The target is a Roadblock/LAMTOR2 domain-containing protein from Dimargaritaceae.

Target sequence: MLQQNTLVKVLNQALSGGVDTVVLFNRKGEVHTSVSNHPDSIQHGAIVSTILSQSCNILVDEFHQNALKENLQYSILIFEEGKVGIALAGRGVIGLMASMDTPTGNLRLKLKSLQKHLQEPLDTVDPELF

Starting nanobody, numbered sequentially along its chain: DVQLVESGGGLVQPGGSLRLSCAASGRTLLFMPMGWFRQAPGKAREFVVAITWDGKTKDAVSLEGRFTISRDNAKNTVYLQINSLRPEDTAVYYCASSAINSARYLERYPDDLYWGQGTLVTVSS

Predicted structure:
Amino acid sequence: MLQQNTLVKVLNQALSGGVDTVVLFNRKGEVHTSVSNHPDSIQHGAIVSTILSQSCNILVDEFHQNALKENLQYSILIFEEGKVGIALAGRGVIGLMASMDTPTGNLRLKLKSLQKHLQEPLDTVDPELF
Amino acid sequence: DVQLVESGGGLVQPGGSLRLSCAASGRTLLFMPMGWFRQAPGKAREFVVAITWDGKTKDAVSLEGRFTISRDNAKNTVYLQINSLRPEDTAVYYCASSAINSARYLERYPDDLYWGQGTLVTVSS
Repeated sequence: MLQQNTLVKVLNQALSGGVDTVVLFNRKGEVHTSVSNHPDSIQHGAIVSTILSQSCNILVDEFHQNALKENLQYSILIFEEGKVGIALAGRGVIGLMASMDTPTGNLRLKLKSLQKHLQEPLDTVDPELF
Repeated sequence: DVQLVESGGGLVQPGGSLRLSCAASGRTLLFMPMGWFRQAPGKAREFVVAITWDGKTKDAVSLEGRFTISRDNAKNTVYLQINSLRPEDTAVYYCASSAINSARYLERYPDDLYWGQGTLVTVSS
């Protein structure tokens, strides 16, 4: 079982180099876990939730339309507010938010690192908790 | 890192109502679930109710729906409305939270949660 302290530690490692928020979703787009070092703002939380939830739905729909996808995949989305990286990991979806100045290659590397660390734990997570 | 402060406890008469509040603060407030537990004198702490960030709730079956949770994400605050109070509801009420946004996680793994200090509710004539 993936304990919250271990999960938070893994996600916090991605909070650098322009990435200020990491969110883990289930495949329905519901938030499971998040970490952020963005200035504490209730408005920031609402914006993050909307952007990441919509971006997660796009990625999940692509997975359903392509049933033979066996490899880990990712998407980078660019908005006026910043950049979003989305990737599948096990039964979950990883979302990163970063500033516009953040190189997309950095997002890709962080997504791949998170996928590697979270793939197996999220494959075996209790469905009732995810 | 996460701090939870309960308030609203006090002395109430049987049949009355009370509303408890829990204000949350800390670095990782986004998308966290909140819940309530209680501990009567000489008894184990028991789950009462929880709510996820996105508003899904889970109640303890034994409480017969007398406990209603709501949240105001703009204030990082959750509320527990307790109706039809009975003497057996006398307890210290604790607010709890988790980095994992699941009401079932709060119910199932109390040893892994962030906890407040508690607020006392006394139901007595």

All structures and binding effects here are computed, not observed.

Problem: How would you describe the predicted impact of Y105R on binding?

Solution: Negative, most likely. Tyr105, in the binder's CDR3, rests against the target's Met1 and Leu129. A charged arginine may suit these nonpolar neighbors less well, but the variant cannot be placed reliably enough to tell. The starting design stays.

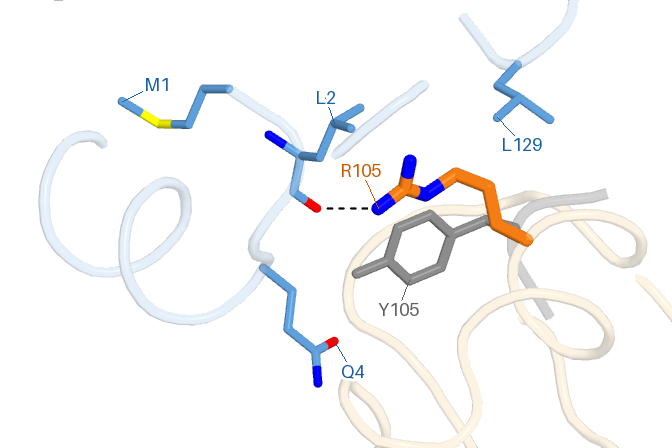
Y105R near the target's Met1 and Leu129, with the old side chain gray, the new one orange and target residues blue. The close-ups each come from a single predicted structure, whose polar contacts are dashed; a bond that most other predictions lack is treated as absent in the text.

Problem: Is the L30G variant predicted to be a poorer binder than the best design so far?

Solution: No, a better one, and L30G is kept. Leu30 in CDR1 lies against the target's Ser36 and Gly45 and makes a backbone hydrogen bond to Ser34, whereas glycine only grazes Ser34 and His44. Removing the side chain may let the binder settle differently: its framework Asn76 and CDR3 Ala99 gain hydrogen bonds to the target's Ser41 and Thr33.

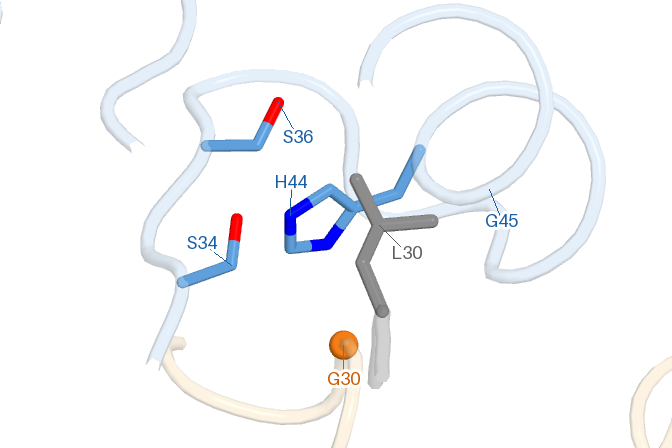
L30G with the target's Ser34, Ser36, His44 and Gly45.

Problem: What is the computed verdict on F31Y+D112Y?

Solution: Strongly detrimental, so both are dropped. Phe31 in CDR1 nestles among the target's Val31, Ser34, Gly45 and Val48, while Asp112 in CDR3 hydrogen-bonds with Gln4. The variant yields no trustworthy complex. A hydroxyl in a largely nonpolar patch could be responsible, as could a bulky ring replacing the aspartate.

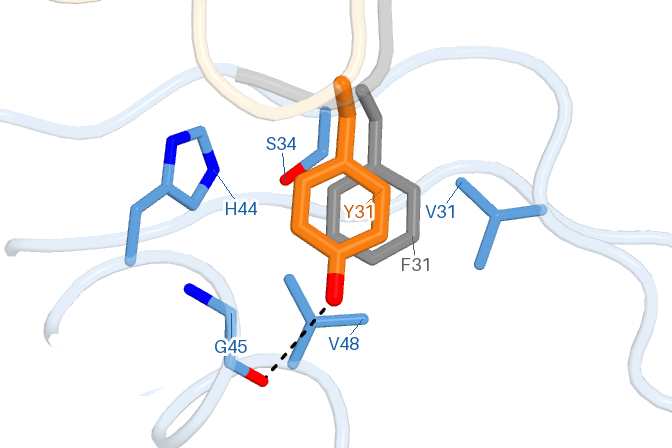
F31Y with the target's Val31, Ser34, Gly45 and Val48.

Problem: In predicted binding, is L29S+S102R an improvement or a regression?

Solution: An improvement, and both mutations carry forward. Leu29 in CDR1 has no lasting contact, but serine hydrogen-bonds to the backbone of the target's Ser34. In CDR3, Ser102 merely brushes the target's Leu129, while arginine lies against His32 and Leu129 and bonds to the backbone of Glu30, Val31 and Phe130. Its length and multiple hydrogen-bond donors suit such a site, though either mutation may contribute.

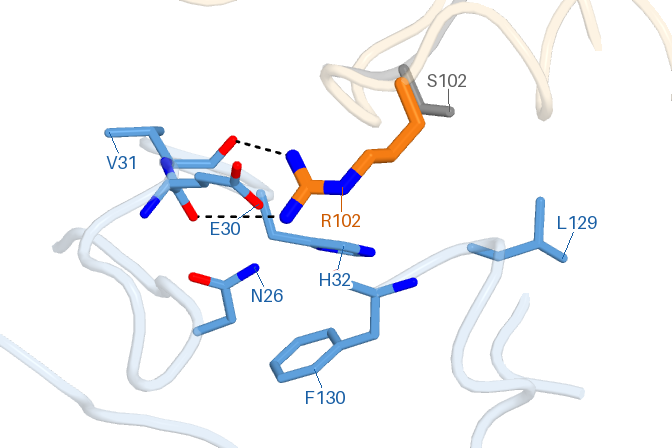
S102R with the target's Glu30, Val31, His32, Leu129 and Phe130.

Problem: What impact is R102M+D112Q expected to have on binding?

Solution: A very negative one, and the pair is discarded. Methionine at binder position 102 keeps the contact with the target's Leu129 but loses His32 and the backbone hydrogen bonds. Gln112 retains a backbone bond to the target's Gln4, though not the aspartate's charge. Both changes may have a cost.

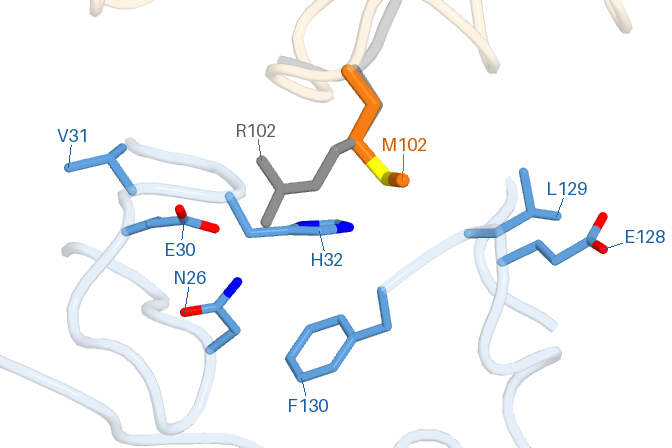
R102M with the target's Glu30, Val31, His32, Leu129 and Phe130.

Problem: Does R102I give a poorer predicted binder than the best design so far?

Solution: Yes, a poorer one, so the binder keeps Arg102. Isoleucine meets only the target's Leu129, giving up His32 and the bonds to Glu30, Val31 and Phe130. This single mutation isolates the arginine's value and suggests that nonpolar contact cannot replace its hydrogen bonds.

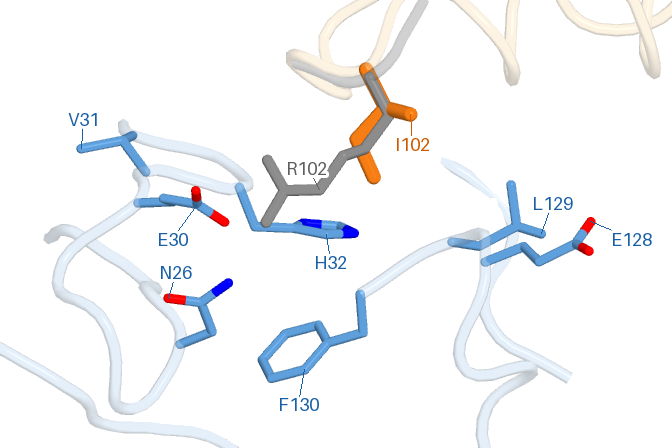
R102I with the target's Glu30, Val31, His32, Leu129 and Phe130.

Problem: What is the predicted verdict on S29N+R108D?

Solution: Detrimental, and neither is retained. The binder's Asn29 skims the target's Ser34, Val35 and Ser36 without the serine's hydrogen bond. In CDR3, Arg108 forms salt bridges with the target's Asp126 and Glu128, whereas aspartate makes no sustained contact. Charge repulsion is plausible, but the two losses cannot be separated.

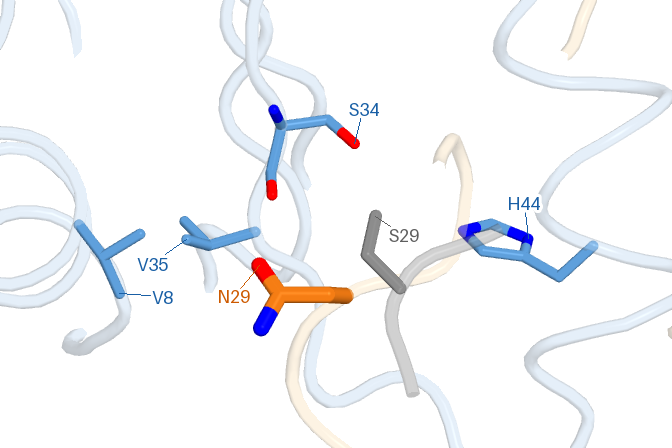
S29N with the target's Ser34, Val35 and His44.

Problem: Is P33A+Y109V modelled as an improvement or a regression?

Solution: An improvement, and this becomes the best design so far. Position 33 in CDR1 has no stable contact as proline or alanine. Tyr109 in CDR3 leans on the target's Met1 and Leu129, while valine only just reaches Leu129. These contacts do not explain the gain. A subtle reseating might, since the binder's Trp53, Asp112 and Tyr114 newly engage the target's Gly45, Gln3 and Asn5, respectively, although some other contacts fade.

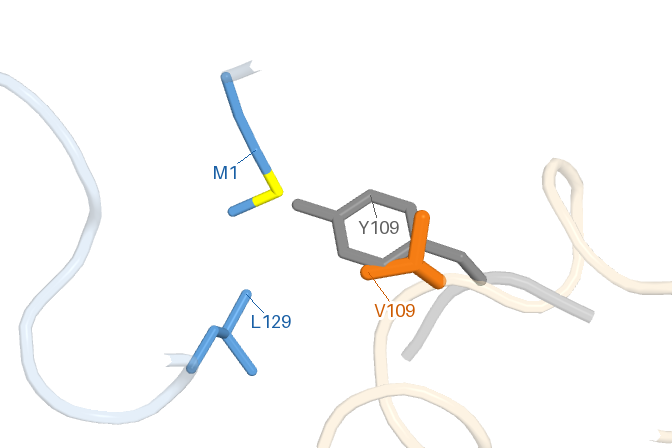
Y109V with the target's Met1 and Leu129.

Problem: How would you describe the predicted impact of A99V+V109N?

Solution: Strongly negative, so the pair is set aside. The binder's Val99 keeps alanine's backbone bond to the target's Gln4 and adds contacts with Gln4, Val8 and Thr33, while Asn109 remains peripheral. Yet the binder's Phe31 loses the target's His44 and Val48, and Trp53 loses Gly45. Extra bulk at 99 may lever the binder off that helix, though Asn109 could share the blame.

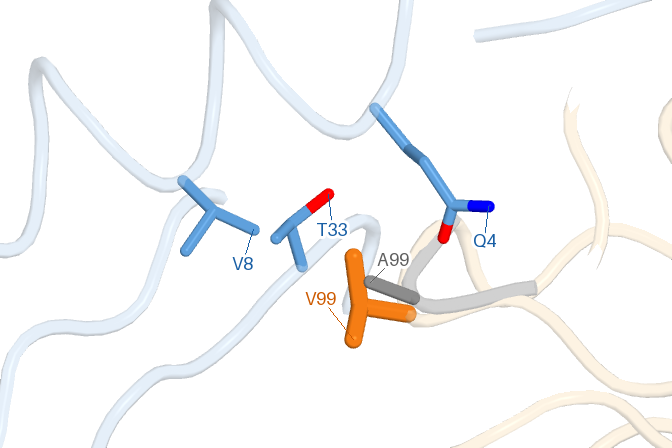
A99V with the target's Gln4, Val8 and Thr33.

Problem: Is R102S+V109Y expected to bind more poorly than the best design so far?

Solution: Yes, much more poorly, and neither reversion is kept. The binder's Tyr109 regains the target's Met1 and Leu129, but Ser102 forfeits the arginine's hold on Glu30, Val31 and His32. The binder moves, and its Phe31 leaves the target's Val31, Ser34 and His44. Given R102I, losing the arginine is probably part of the cause.

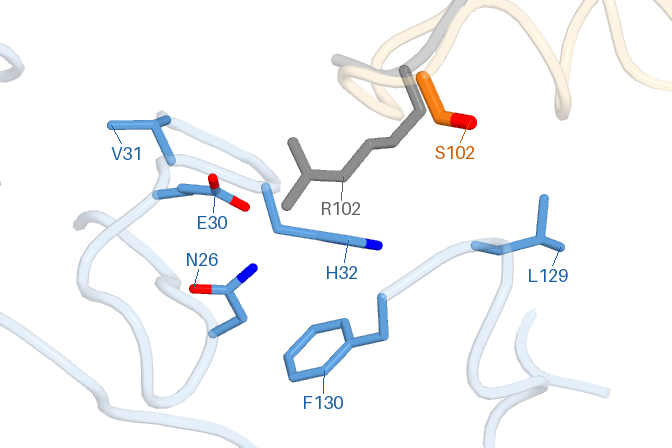
R102S with the target's Glu30, Val31, His32 and Leu129.

Problem: What is the computed verdict on S98Y+R102Y?

Solution: Highly detrimental, and both are left behind. Ser98 in CDR3 lightly meets the target's Gln4, and Arg102 bonds to the backbone of its Glu30 and Val31. With two tyrosines, no dependable binding mode emerges. Crowding at 98 and lost hydrogen bonds at 102 are both possible reasons.

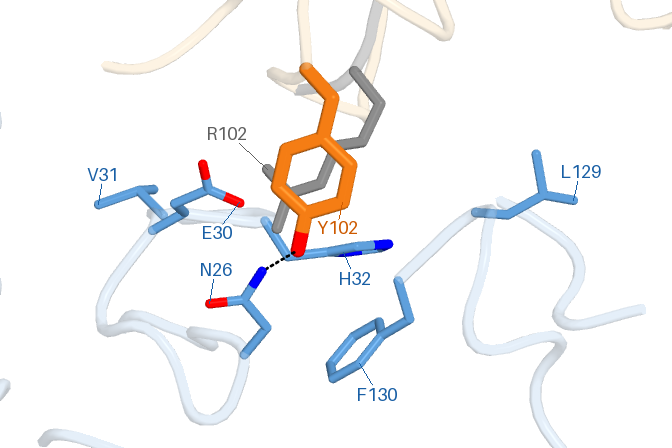
R102Y with the target's Glu30, Val31 and His32.

Problem: In predicted binding, is S97T+R102Q an improvement or a regression?

Solution: A large regression, so the best design so far stands. Thr97 in CDR3 grazes the target's Gln4 just as serine does. The binder's Gln102 settles against Leu129 instead of engaging the target's Glu30, Val31 and His32. Polarity alone seems insufficient, perhaps because glutamine lacks arginine's reach and charge, although Thr97 is not tested separately.

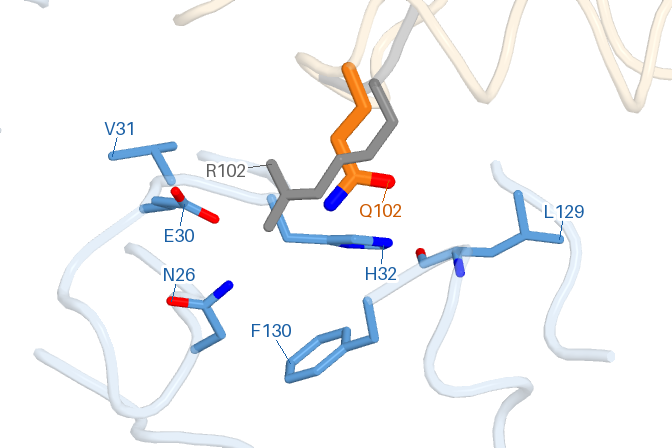
R102Q with the target's Glu30, Val31, His32 and Leu129.

Problem: What impact is I100L+R104Y predicted to have?

Solution: A negative one, and neither CDR3 mutation is adopted. Leu100 keeps isoleucine's contacts with the target's Gln4 and His32 and adds Thr33. Tyr104 touches the target's Met1 and Leu129 but gives up arginine's salt bridge to Glu128, and the binder's Arg108 loses its own bridge there. Those lost charge pairs are the likelier explanation.

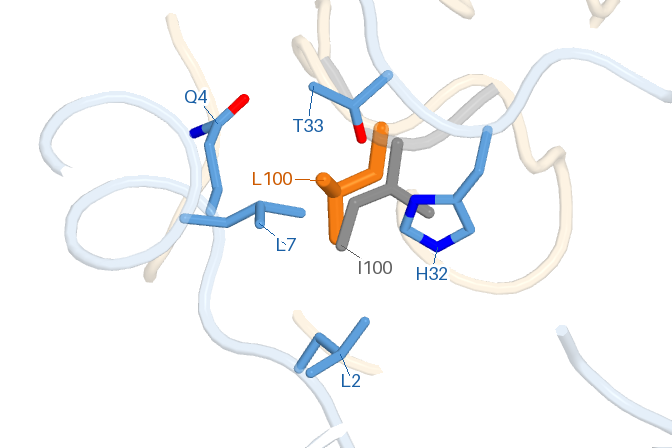
I100L with the target's Gln4, His32 and Thr33.

Problem: Is A99Q+L113T a poorer predicted binder than the best design so far?

Solution: Yes, far poorer, and it is discarded. The backbone bond at binder position 99 switches from the target's Gln4 to Thr33, and Thr113 in CDR3 loses leucine's faint touch on Gln4. The binder repositions, pulling its Phe31 from the target's Ser34, His44 and Val48. As with valine, a larger residue at 99 may be the trouble, but neither is tested alone.

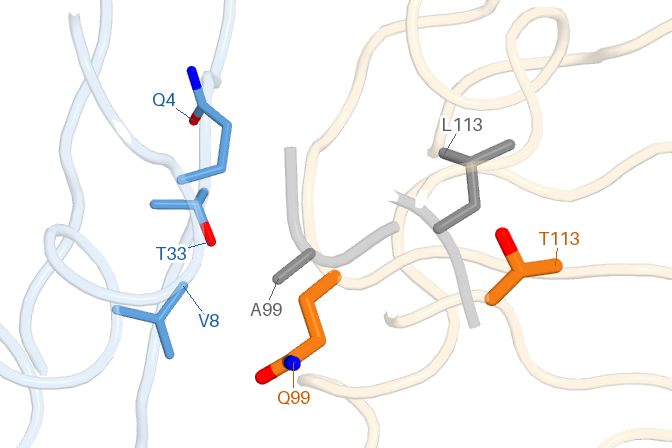
A99Q+L113T with the target's Gln4, Val8 and Thr33.

Problem: What is the predicted verdict on R108K+V109I?

Solution: Detrimental, so both are dropped. The binder's Lys108 keeps the positive charge but loses the salt bridge to the target's Glu128, merely brushing Met1. Ile109 loses valine's marginal contact with Leu129. Arginine's forked tip may pair with the glutamate in a way lysine cannot, though the isoleucine could also matter.

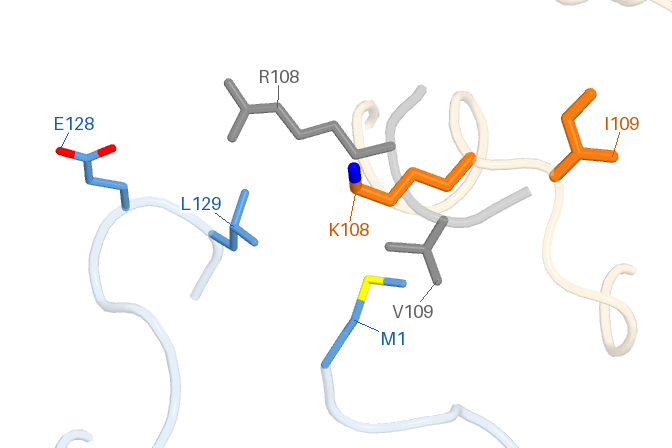
R108K+V109I with the target's Met1, Glu128 and Leu129.

Problem: Is D112V modelled as an improvement or a regression?

Solution: A large regression, and the binder keeps Asp112. Aspartate sits against the target's Gln3 and Gln4, bonding to Gln4 through its own backbone and also to that residue's backbone. Valine, whose side chain cannot hydrogen-bond, loses all of this. The binder also shifts and its Phe31 loses contacts, suggesting that Asp112 helps orient the whole interface.

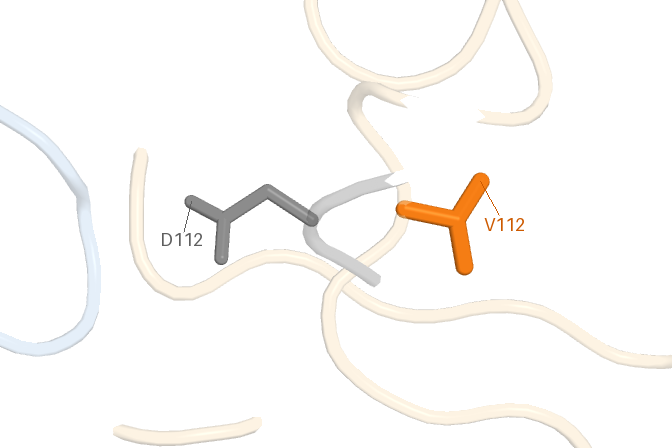
D112V with the earlier binder overlaid on the variant's pose and no target residue in drawing range.

Problem: How would you describe the predicted impact of F31I+R104S?

Solution: Very negative, and neither is kept. The binder's Phe31 contacts the target's Val31, Ser34, His44 and Val48, while isoleucine only glances off Ile42 in a displaced complex. The binder's Ser104 trades arginine's salt bridge and close contacts for a hydrogen bond to the backbone of the target's Glu128. Weakening two separate anchors probably explains the result, in unknown shares.

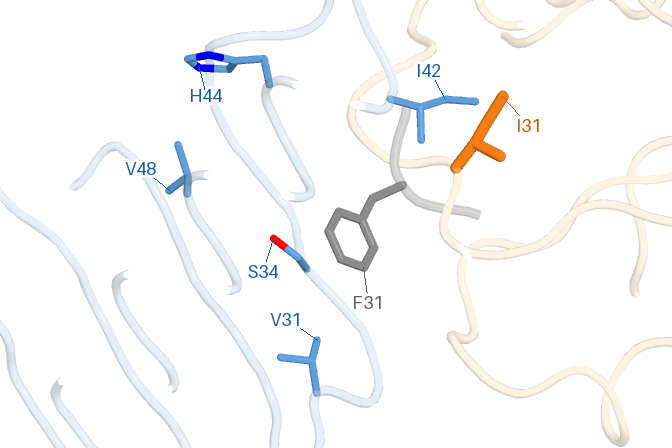
F31I with the target's Val31, Ser34, Ile42, His44 and Val48.

The best design overall carries L29S+L30G+P33A+S102R+Y109V. It is predicted to bind far better than the start, with a confidently modelled interface.

Final sequence: DVQLVESGGGLVQPGGSLRLSCAASGRTSGFMAMGWFRQAPGKAREFVVAITWDGKTKDAVSLEGRFTISRDNAKNTVYLQINSLRPEDTAVYYCASSAINRARYLERVPDDLYWGQGTLVTVSS

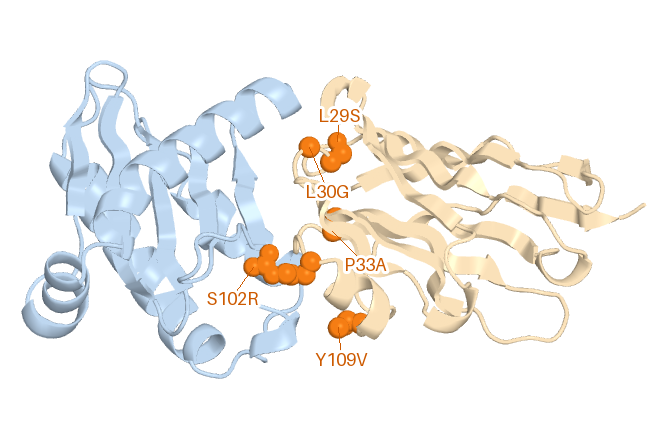
The final complex, with the target pale blue, the binder pale orange and side chains that differ from the start as orange spheres.

The predictions favor a binder whose CDR3 carries most of the interface. Position 102 needs arginine to reach the backbone of the target's Glu30 and Val31 and lie against His32, and every replacement tried fares worse. Position 112 favors aspartate beside the target's Gln3 and Gln4. Single mutations support both choices.

Paired mutations give less certain support for arginines at 104 and 108 facing the target's Glu128, a small alanine at 99, and phenylalanine at 31 against the target's Val31, Ser34, His44 and Val48. Around these, the binder's Ile100 and Asn101 meet the target's His32, Lys56 pairs with Glu30, and Trp53, Ala74 and Asn76 touch the helix bearing Ser41, Ile42 and Gly45.

Glycine is favored over leucine at binder position 30, and Ser29, Ala33 and Val109 are worth keeping, though their individual roles are unresolved. The predictions argue against arginine at 105, added bulk at 99, and giving up the arginines or Asp112 for nonpolar contact. They also warn against any added contact that pulls the binder's Phe31 out of place.